# Fitting an antibody to an antitoxin domain

A helical tryptophan, preceded by a glycine, is the most distinctive residue of the site studied here. The target was an antitoxin Xre/MbcA/ParS-like toxin-binding domain-containing protein from Dactylosporangium, possibly represented by just one domain. The binder was an antibody Fv, with a heavy chain (HC) and a light chain (LC). All structures and binding effects described here came from prediction, and none was measured.

Target sequence: MTVGVLSTSGIDRCVALLGEELTAYIAGAASVGEFHRWRTDRVRWSQFAVRIQGAVEVADTFARANRLGAAAGWLREVGAAGVAGRSPARLLREATGDTFKRVLDSAERFTRR

Starting antibody: VH: QVQLVQSGAEVKKPGSSVKVSCKASGGTFSESRYSWVRQAPGQGLEWMGWIFTYSGYTNYAQKFQGRVIITADESSNTAYMELNSLKSEDTAVYYCAKSPSFGDGGGDYNGSGAFVIWGQGTMVTVSS VL: DIVLTQTPLSLPVSLGDQASISCRSSQSLHEFFDFNYLHWYLQKPGQSPKLLIYKISNRASGVPDRFSGSGSGTDFTLKISRVEAEDLGVYFCSQNSPSGTYTFGAGTKLELK

Predicted starting complex, target first:
């Protein structure tokens, strides 16, 4: 059980920072409604916890740079993390290999400007 | 506002190349998607590709892959489109178009990708 | 490879008429959060295209409320409640995919009878 890695406040924080649609997408849901149903079933949280944590870390990186308002747009921009045909949000959703480090490093480089 | 001003009309021979410029004034050049869209005489609009000016990442329509090169120069706030191996069917007006940017402290435009600002167009005529 | 089919290709009207332009996609455009975004542009004679409606139903800045967009799935409609002379020109629908590619419909010429 992975409940200790992600909390209700962690999911709520991601929604507050990035909105419901982007949060549900990064989590891997097929709709906002599906994600809301997932939230009521703690057994499913392990399936999306790392994705939500990655999304929050990206948003925090933008917030630390006083650029939080740009985070959602950057997450949607194809190629912003240097991967052809993929947005940073899609890389977080796919959750493969070292994609989280790639996305986080790219967010840090973008926000230093 | 933001304005996009393109270079002047060109007449080219088949087999040659053309490079069209698109200079942005007002607003943020960086952190924007700049697209190139062409329109042959009496025809519709055809997307060629874009560049995201912060990263230099480009995305090309498959039809133009290998013939088109889109670049940007942040120091001059100018995007460029180069089309190689010109043919008579490449005769068209070439437009640059800007999608919304991620300005500092501003809200996210939600990544719609809409072409919110267009240049005046550059006529390129390819004839022997 | 999304193809947008506009109908009609030519729409003769009298000033004051209602007008309705259809854009039909070869695939559903409403995939959750991997949206293919549908937009409408107007190109007046001798001018560059201008954004009219973005994301199906949102009017761009300065666009009169007589313009409305609607639709979902594969079927989208632009309506003009009372055609004015400045509305004459060619209307294009457009979509952009989650991977960042764009296609346009062939256009609908709104012209006087």
């Amino acid at each position: 059980m992975t409940v200790g890695v992600l909390s209700t406040s962690g999911i709520d924080r991601c929604v507050a920072l990035l909105g419901e649609e982007l949060t549900a997408y990064i989590a891997g849901a097929a709709s906002v409604g599906e994600f809301h149903r997932w939230r009521t079933d703690r057994v499913r949280w392990s399936q999306f916890a790392v994705r939500i944590q990655g999304a929050v870390e990206v948003a925090d990186t933008f917030a630390r740079a006083n650029r939080l308002g740009a985070a959602a747009g950057w997450l949607r921009e194809v190629g912003a993390a240097g991967v052809a045909g993929r947005s940073p949000a899609r890389l977080l959703r796919e959750a493969t290999g070292d994609t989280f480090k790639r996305v986080l490093d790219s967010a840090e480089r973008f926000t230093r400007r | 506002q933001v304005q996009l001003v393109q270079s002047g009309a060109e007449v080219k021979k088949p087999g040659s190349s053309v490079k069209v410029s698109c200079k942005a004034s007002g607003g943020t050049f960086s952190e924007s998607r700049y697209s190139w869209v062409r329109q042959a005489p009496g025809q519709g609009l055809e997307w060629m590709g874009w560049i995201f000016t912060y990263s230099g990442y480009t995305n090309y329509a498959q039809k133009f892959q290998g013939r088109v090169i889109i670049t940007a120069d942040e120091s001059s706030n100018t995007a460029y489109m180069e089309l190689n191996s010109l043919k008579s069917e490449d005769t068209a007006v070439y437009y640059c178009a800007k999608s919304p940017s991620f300005g500092d402290g501003g809200g996210d435009y939600n990544g719609s990708g809409a072409f919110v600002i267009w240049g005046q167009g550059t006529m390129v005529t390819v004839s022997s | 490879d999304i193809v947008l089919t506009q109908t009609p290709l030519s729409l003769p009207v009298s000033l004051g008429d209602q007008a309705s332009i259809s854009c039909r996609s070869s695939q559903s455009l409403h995939e959750f959060f991997d949206f293919n975004y549908l937009h409408w542009y107007l190109q007046k004679p001798g001018q560059s295209p201008k954004l009219l409606i973005y994301k199906i139903s949102n009017r761009a800045s300065g666009v009169p409320d007589r313009f409305s967009g609607s639709g979902s799935g594969t079927d989208f409609t632009l309506k003009i409640s009372r055609v004015e002379a400045e509305d004459l020109g060619v209307y294009f629908c457009s979509q952009n995919s989650p991977s960042g590619t764009y296609t346009f419909g062939a256009g609908t010429k709104l012209e006087l009878k």

Numbering runs sequentially along each chain. Antibody residues carry HC or LC, and residues without a chain label belong to the target.

At the outset, HC F102 in CDR-H3 lay against the tryptophan, W74. HC E31 and HC R33 formed salt bridges with R67 and E77, CDR-H2 followed the target loop around V78, and CDR-L1 covered the region near Y25. In each round, a script applied several changes to the running best.

## The aromatic contacts

Round 1 combined HC Y54D with LC F33K, and the variant came out far behind the starting design in the prediction. HC Y54, in CDR-H2, had rested against F110 and R113 and hydrogen-bonded to the backbone of R109 and F110. LC F33, in CDR-L1, had leaned on Y25. No reliable complex was modelled after the changes. Replacing two rings with charged groups probably sacrificed useful packing, although their shares could not be separated. The starting design stayed.

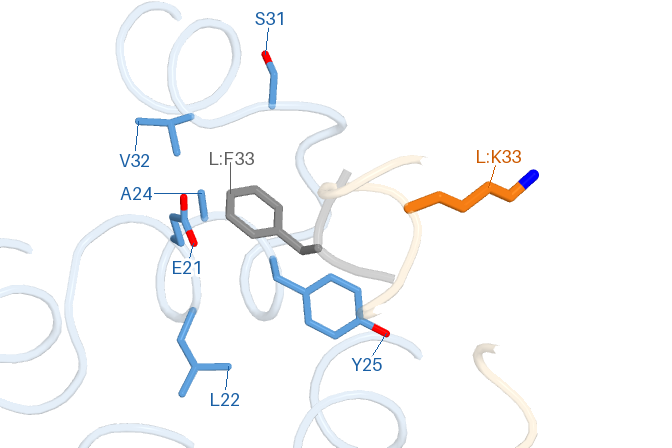
LC F33K overlaid on the earlier pose near target A24, Y25 and V32, with the old side chain gray, the new one orange and target residues blue. These views use one predicted model apiece and draw its polar contacts as dashes; some don't hold up in repeat predictions, and the text doesn't count them.

Round 2 introduced HC W50M, HC D108L and LC D34V. Predicted binding was much weaker, and all three were discarded. HC W50 had covered V78, whereas HC D108 had no persistent partner and LC D34 only grazed Y25. The variant could not be placed with confidence. A flexible methionine may have been a poor substitute for the broad indole ring, but removing two charges could also have disturbed the antibody's loops.

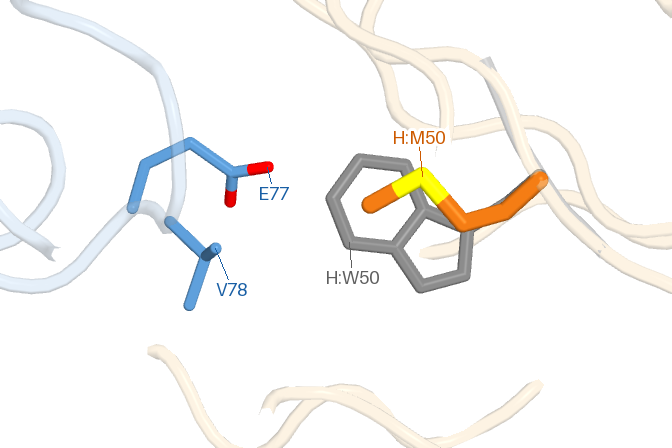
HC W50M overlaid on the earlier pose beside target E77 and V78.

## The central helix and adjoining loop

With HC Y57V and HC F102P, round 3 came out ahead in the prediction and became the running best. HC Y57 had touched V78, G79 and A84 and hydrogen-bonded to the G85 backbone; valine sat against G82 and A84. HC F102 had spanned A70, G73, W74, E77 and F110, with a backbone hydrogen bond to R67. Proline kept only W74 and F110.

Nearby, HC R33 gained packing and a backbone hydrogen bond at V78, and HC Y54 settled against R109, while LC F32 lost A29 and V32. Smaller side chains may have allowed a better seating, and proline may have stiffened CDR-H3. Neither change was tested alone.

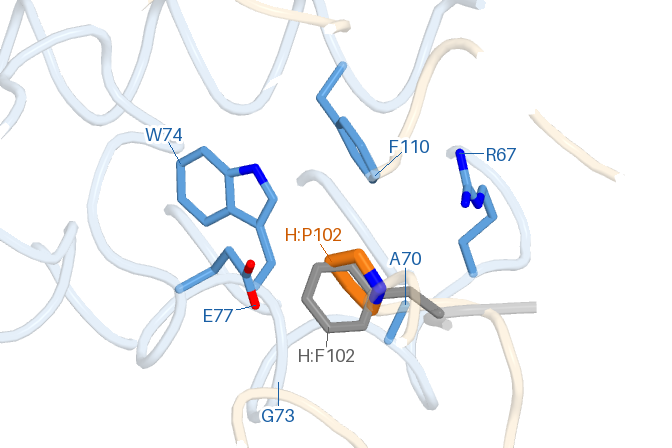
HC F102P among target R67, G73, W74, E77 and F110.

Round 4 tried HC R33H and HC V57E, a pair predicted to bind far more weakly than the running best. HC R33, in CDR-H1, had engaged both E77 and V78, and HC V57 had fitted against G82 and A84. No dependable binding arrangement emerged. Histidine is shorter than arginine and mostly uncharged, while glutamate would find no countercharge in a glycine and an alanine. Neither was kept.

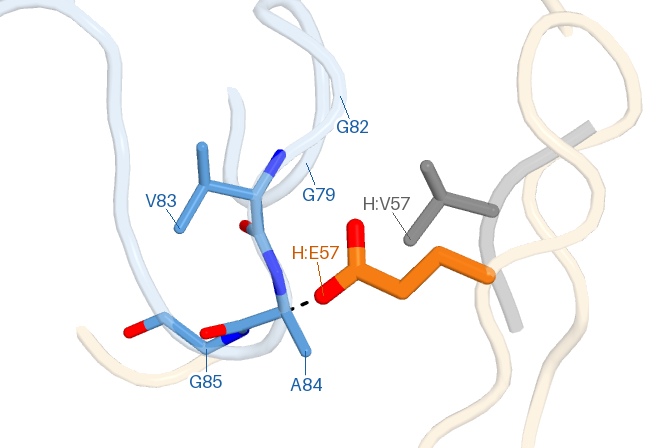
HC V57E beside the target loop containing G79, G82 and A84.

The changes in round 5 were HC E31W, HC Y54I, HC V57L and LC F33L. Together they fell well behind in the prediction and were dropped. HC W31 lay against F110 and R113 but gave up the R67 salt bridge. HC I54 retained none of the tyrosine's steady contacts. HC L57 added G79, and LC L33 exchanged ring packing on Y25 for a backbone hydrogen bond and contact with A30. HC S30 also lost its hydrogen bond to R113, and HC W50 left V78. The new contacts apparently could not offset these losses.

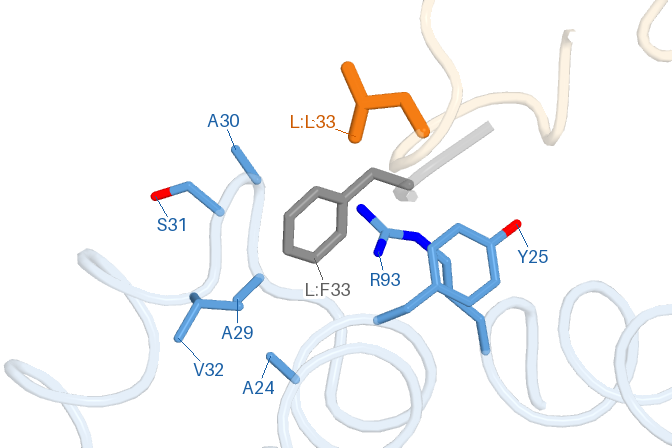
LC F33L near target A24, Y25, A30 and V32.

Round 6 brought together HC R33L, HC N59F, HC G103F and LC Y37R. The variant was predicted to bind much more weakly, so the running best stood. Leucine could not reproduce the polar bonds of HC R33. The other three positions had only brushed A84, R67 and R76, respectively. Added bulk, or an arginine facing R76, might have interfered, but without a credible modelled complex the cause remained open.

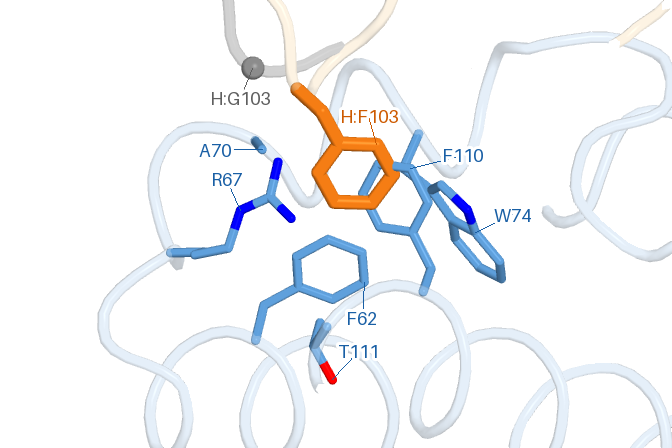
HC G103F overlaid on the earlier pose near target R67, A70, W74 and F110.

## The flanks of the central helix

HC Y54R and HC G103L, in round 7, came out about level with the running best in the prediction and were not adopted. HC R54 lost the tyrosine's packing and hydrogen bonds and brought a positive charge close to R109. HC L103 reached F110 and R113, where glycine had merely skimmed R67. The HC E31 salt bridge, the HC S30 hydrogen bond and HC R33's packing on V78 disappeared too. Leucine may have compensated by covering the surface the tyrosine had vacated.

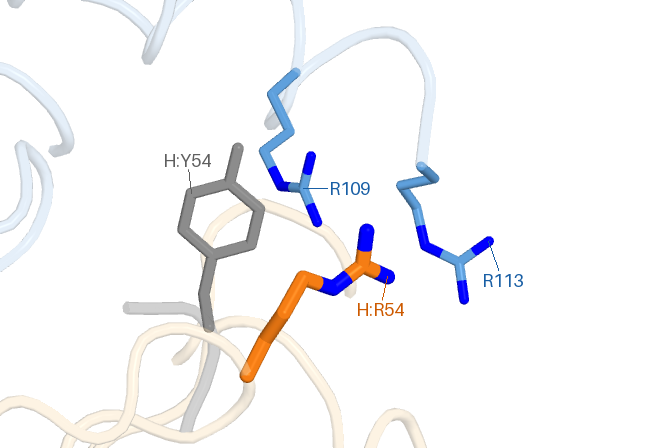
HC Y54R near target R109 and R113, with the old binder overlaid on the new pose.

Round 8 made the changes HC P100S, LC F35L and LC P98M, which finished far behind in the prediction. HC S100 lost the proline's faint contact with E77. LC F35 had spanned Y25, R76 and A89, but leucine held only Y25. LC M98, in CDR-L3, reached Y25 and R76 in place of light contacts with V78, G85 and R90. Several HC contacts also lapsed, including the HC Y54 hydrogen bond to R109. Removing two prolines may have loosened the loops, on top of losing a ring. The changes were set aside.

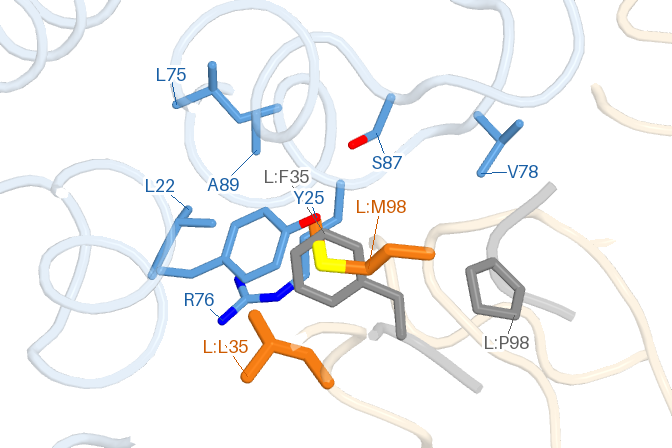
LC F35L and LC P98M near target Y25, R76 and A89.

In round 9, HC R33P and HC G111A left predicted binding essentially unchanged, and the running best remained. HC P33 only grazed E77, giving up the salt bridge and the V78 contacts. HC A111 lost the glycine's marginal contacts with G73 and E77. Meanwhile, HC Y54 moved its hydrogen bonding from R109 and F110 to the A80 backbone, and LC D34 engaged Y25. The E77 salt bridge was thus dispensable in this setting, so its loss alone seems insufficient to explain rounds 4 and 6.

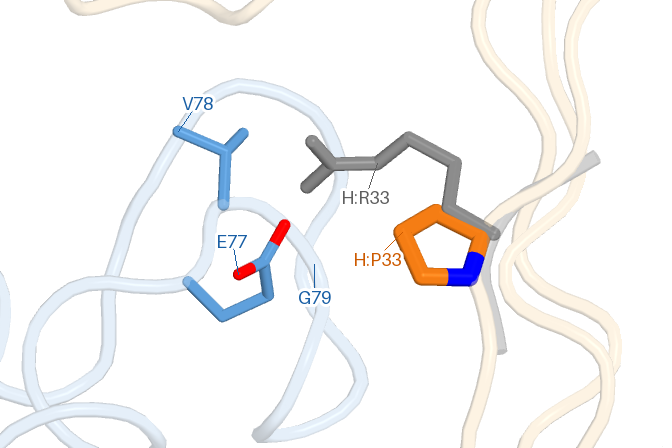
HC R33P beside target E77, V78 and G79.

Round 10 tested HC E31Y, HC F52H, HC V57Y and HC P102S. The prediction put this variant far behind, and nothing was carried forward. The replaced residues had supplied the R67 salt bridge, packing along E77, G79 and A80, the fit against G82 and A84, and cover for W74 and F110. The new complex could not be modelled reliably. Making two nonpolar contacts more polar while undoing the compact pair from round 3 plausibly disrupted too much at once.

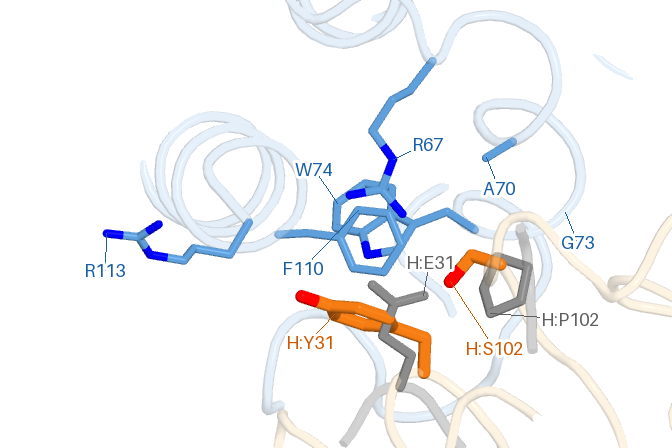
HC P102S and HC E31Y near target R67, W74, F110 and R113.

Round 11 combined HC T58D, HC G103Y, LC D34E and LC F35L. It was predicted to bind more weakly and was not retained. HC D58 still just brushed A84, and LC E34 remained without a steady partner. HC Y103 gained packing on R67, A70 and F110 and a hydrogen bond to the F110 backbone. However, HC E31 lost its salt bridge, HC R33 lost packing on V78, and LC L35 kept only R76. The tyrosine may have gained its contacts at a neighbor's expense.

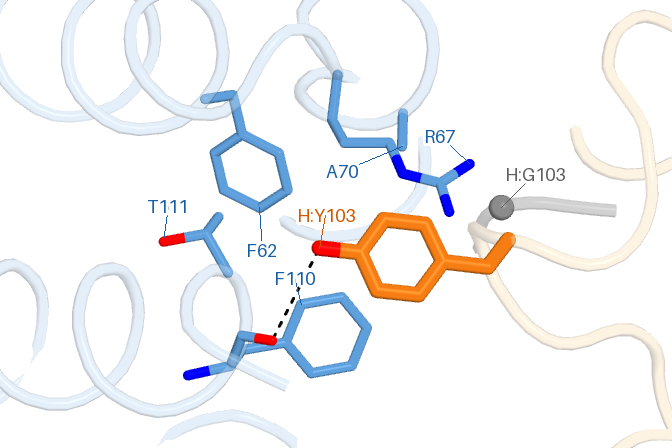
HC G103Y among target R67, A70 and F110.

## The rim of the interface

Round 12 introduced HC S55N, LC F32K and LC S99H. Predicted to bind more tightly, this variant became the running best. HC N55 hydrogen-bonded to the backbone of G79 and A80, where serine had scarcely reached G79. LC K32 turned a packing contact with E21 into a salt bridge. LC H99 replaced glancing contacts with V78, A84 and G85 by a hydrogen bond to R86. LC F33 also gained E21, although HC S30 lost R113 and HC R33 lost packing on V78. Each new polar group found a partner, which probably explained their joint benefit.

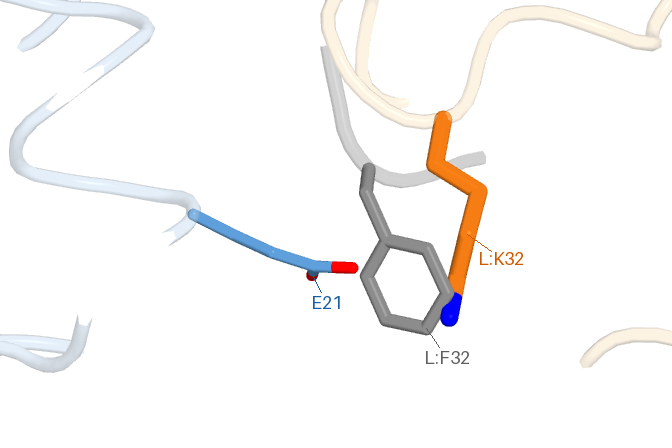
LC F32K beside target E21.

HC Y54F, HC Y109G, HC S112L and LC K32F made up round 13, which came out ahead in the prediction and took over as the running best. HC F54 lay against R109 and F110. By this stage the tyrosine had packed on F110 and R113 without hydrogen bonds, so its hydroxyl was probably expendable. HC Y109 and HC S112 had lacked steady partners; now HC G109 skimmed G73 and R76, and HC L112 rested on G73, as did HC P102. A glycine leaves the helix surface open to such close approach.

The restored LC F32 traded the E21 salt bridge for packing on A24, Y25, A30 and S31. HC F52 lost G79 and LC F33 lost V32, but better nonpolar packing overall may have outweighed that.

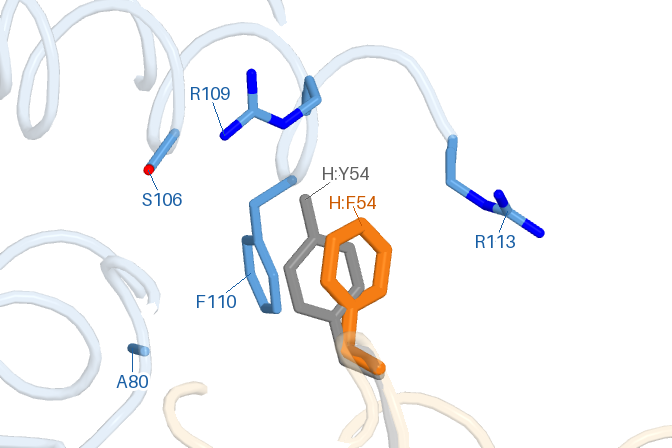
HC Y54F near target R109, F110 and R113.

Round 14 applied HC G103E, HC G107P and HC V116D, with no clear difference in predicted binding. HC E103 formed a salt bridge with R67 and pressed against A70, which glycine had hardly reached. HC P107 made a backbone hydrogen bond to R76, replacing faint contacts with G69 and A72. HC D116, like the valine, had no steady partner, and LC F35 gained L22. The contacts did not explain the lack of improvement, and the running best stayed.

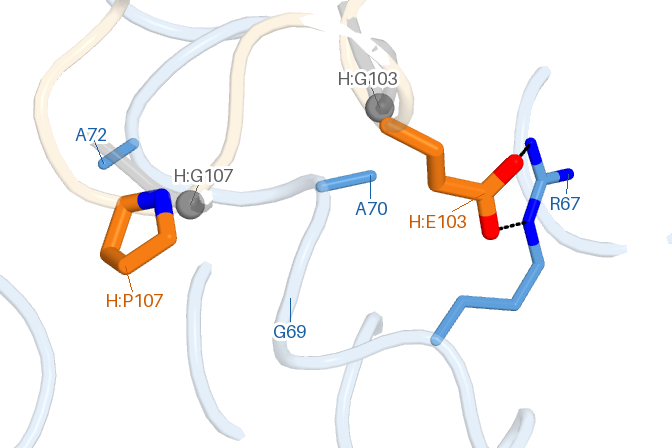
HC G103E and HC G107P near target R67, G69, A70 and A72.

## The assembled interface

The round 13 design was the best overall, far ahead of the start in the prediction and with a confidently modelled interface. It carried HC Y54F, S55N, Y57V, F102P, Y109G and S112L, together with LC S99H.

Final antibody: VH: QVQLVQSGAEVKKPGSSVKVSCKASGGTFSESRYSWVRQAPGQGLEWMGWIFTFNGVTNYAQKFQGRVIITADESSNTAYMELNSLKSEDTAVYYCAKSPSPGDGGGDGNGLGAFVIWGQGTMVTVSS VL: DIVLTQTPLSLPVSLGDQASISCRSSQSLHEFFDFNYLHWYLQKPGQSPKLLIYKISNRASGVPDRFSGSGSGTDFTLKISRVEAEDLGVYFCSQNSPHGTYTFGAGTKLELK

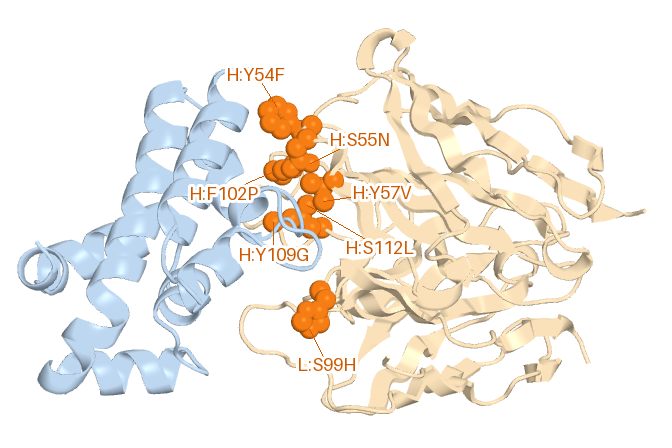
The whole final complex, with the target pale blue, the binder pale orange and side chains that differ from the start as orange spheres.

The predictions favored compact nonpolar side chains at the center: HC P102 against G73, W74 and F110, HC L112 against G73, and HC V57 against G82 and A84. Aromatic rings surrounded them, with HC W50 on V78, HC F52 on E77 and A80, HC F54 on R109 and F110, and LC F32, F33 and F35 around Y25. LC position 32 also accommodated lysine paired with E21.

Polar groups suited places with a ready partner. HC N55 bonded to the backbone of G79 and A80, while HC E31 and HC R33 paired with R67 and E77, although each salt bridge could be lost without predicted cost in some combination.

The predictions disfavored variants that gave up the rings at HC 50, HC 52, LC 33 or LC 35, enlarged HC V57, or put aromatic bulk at HC 31 or HC 103. Because changes always came in groups, these preferences are inferences about combinations, and an added contact was no guarantee of tighter predicted binding.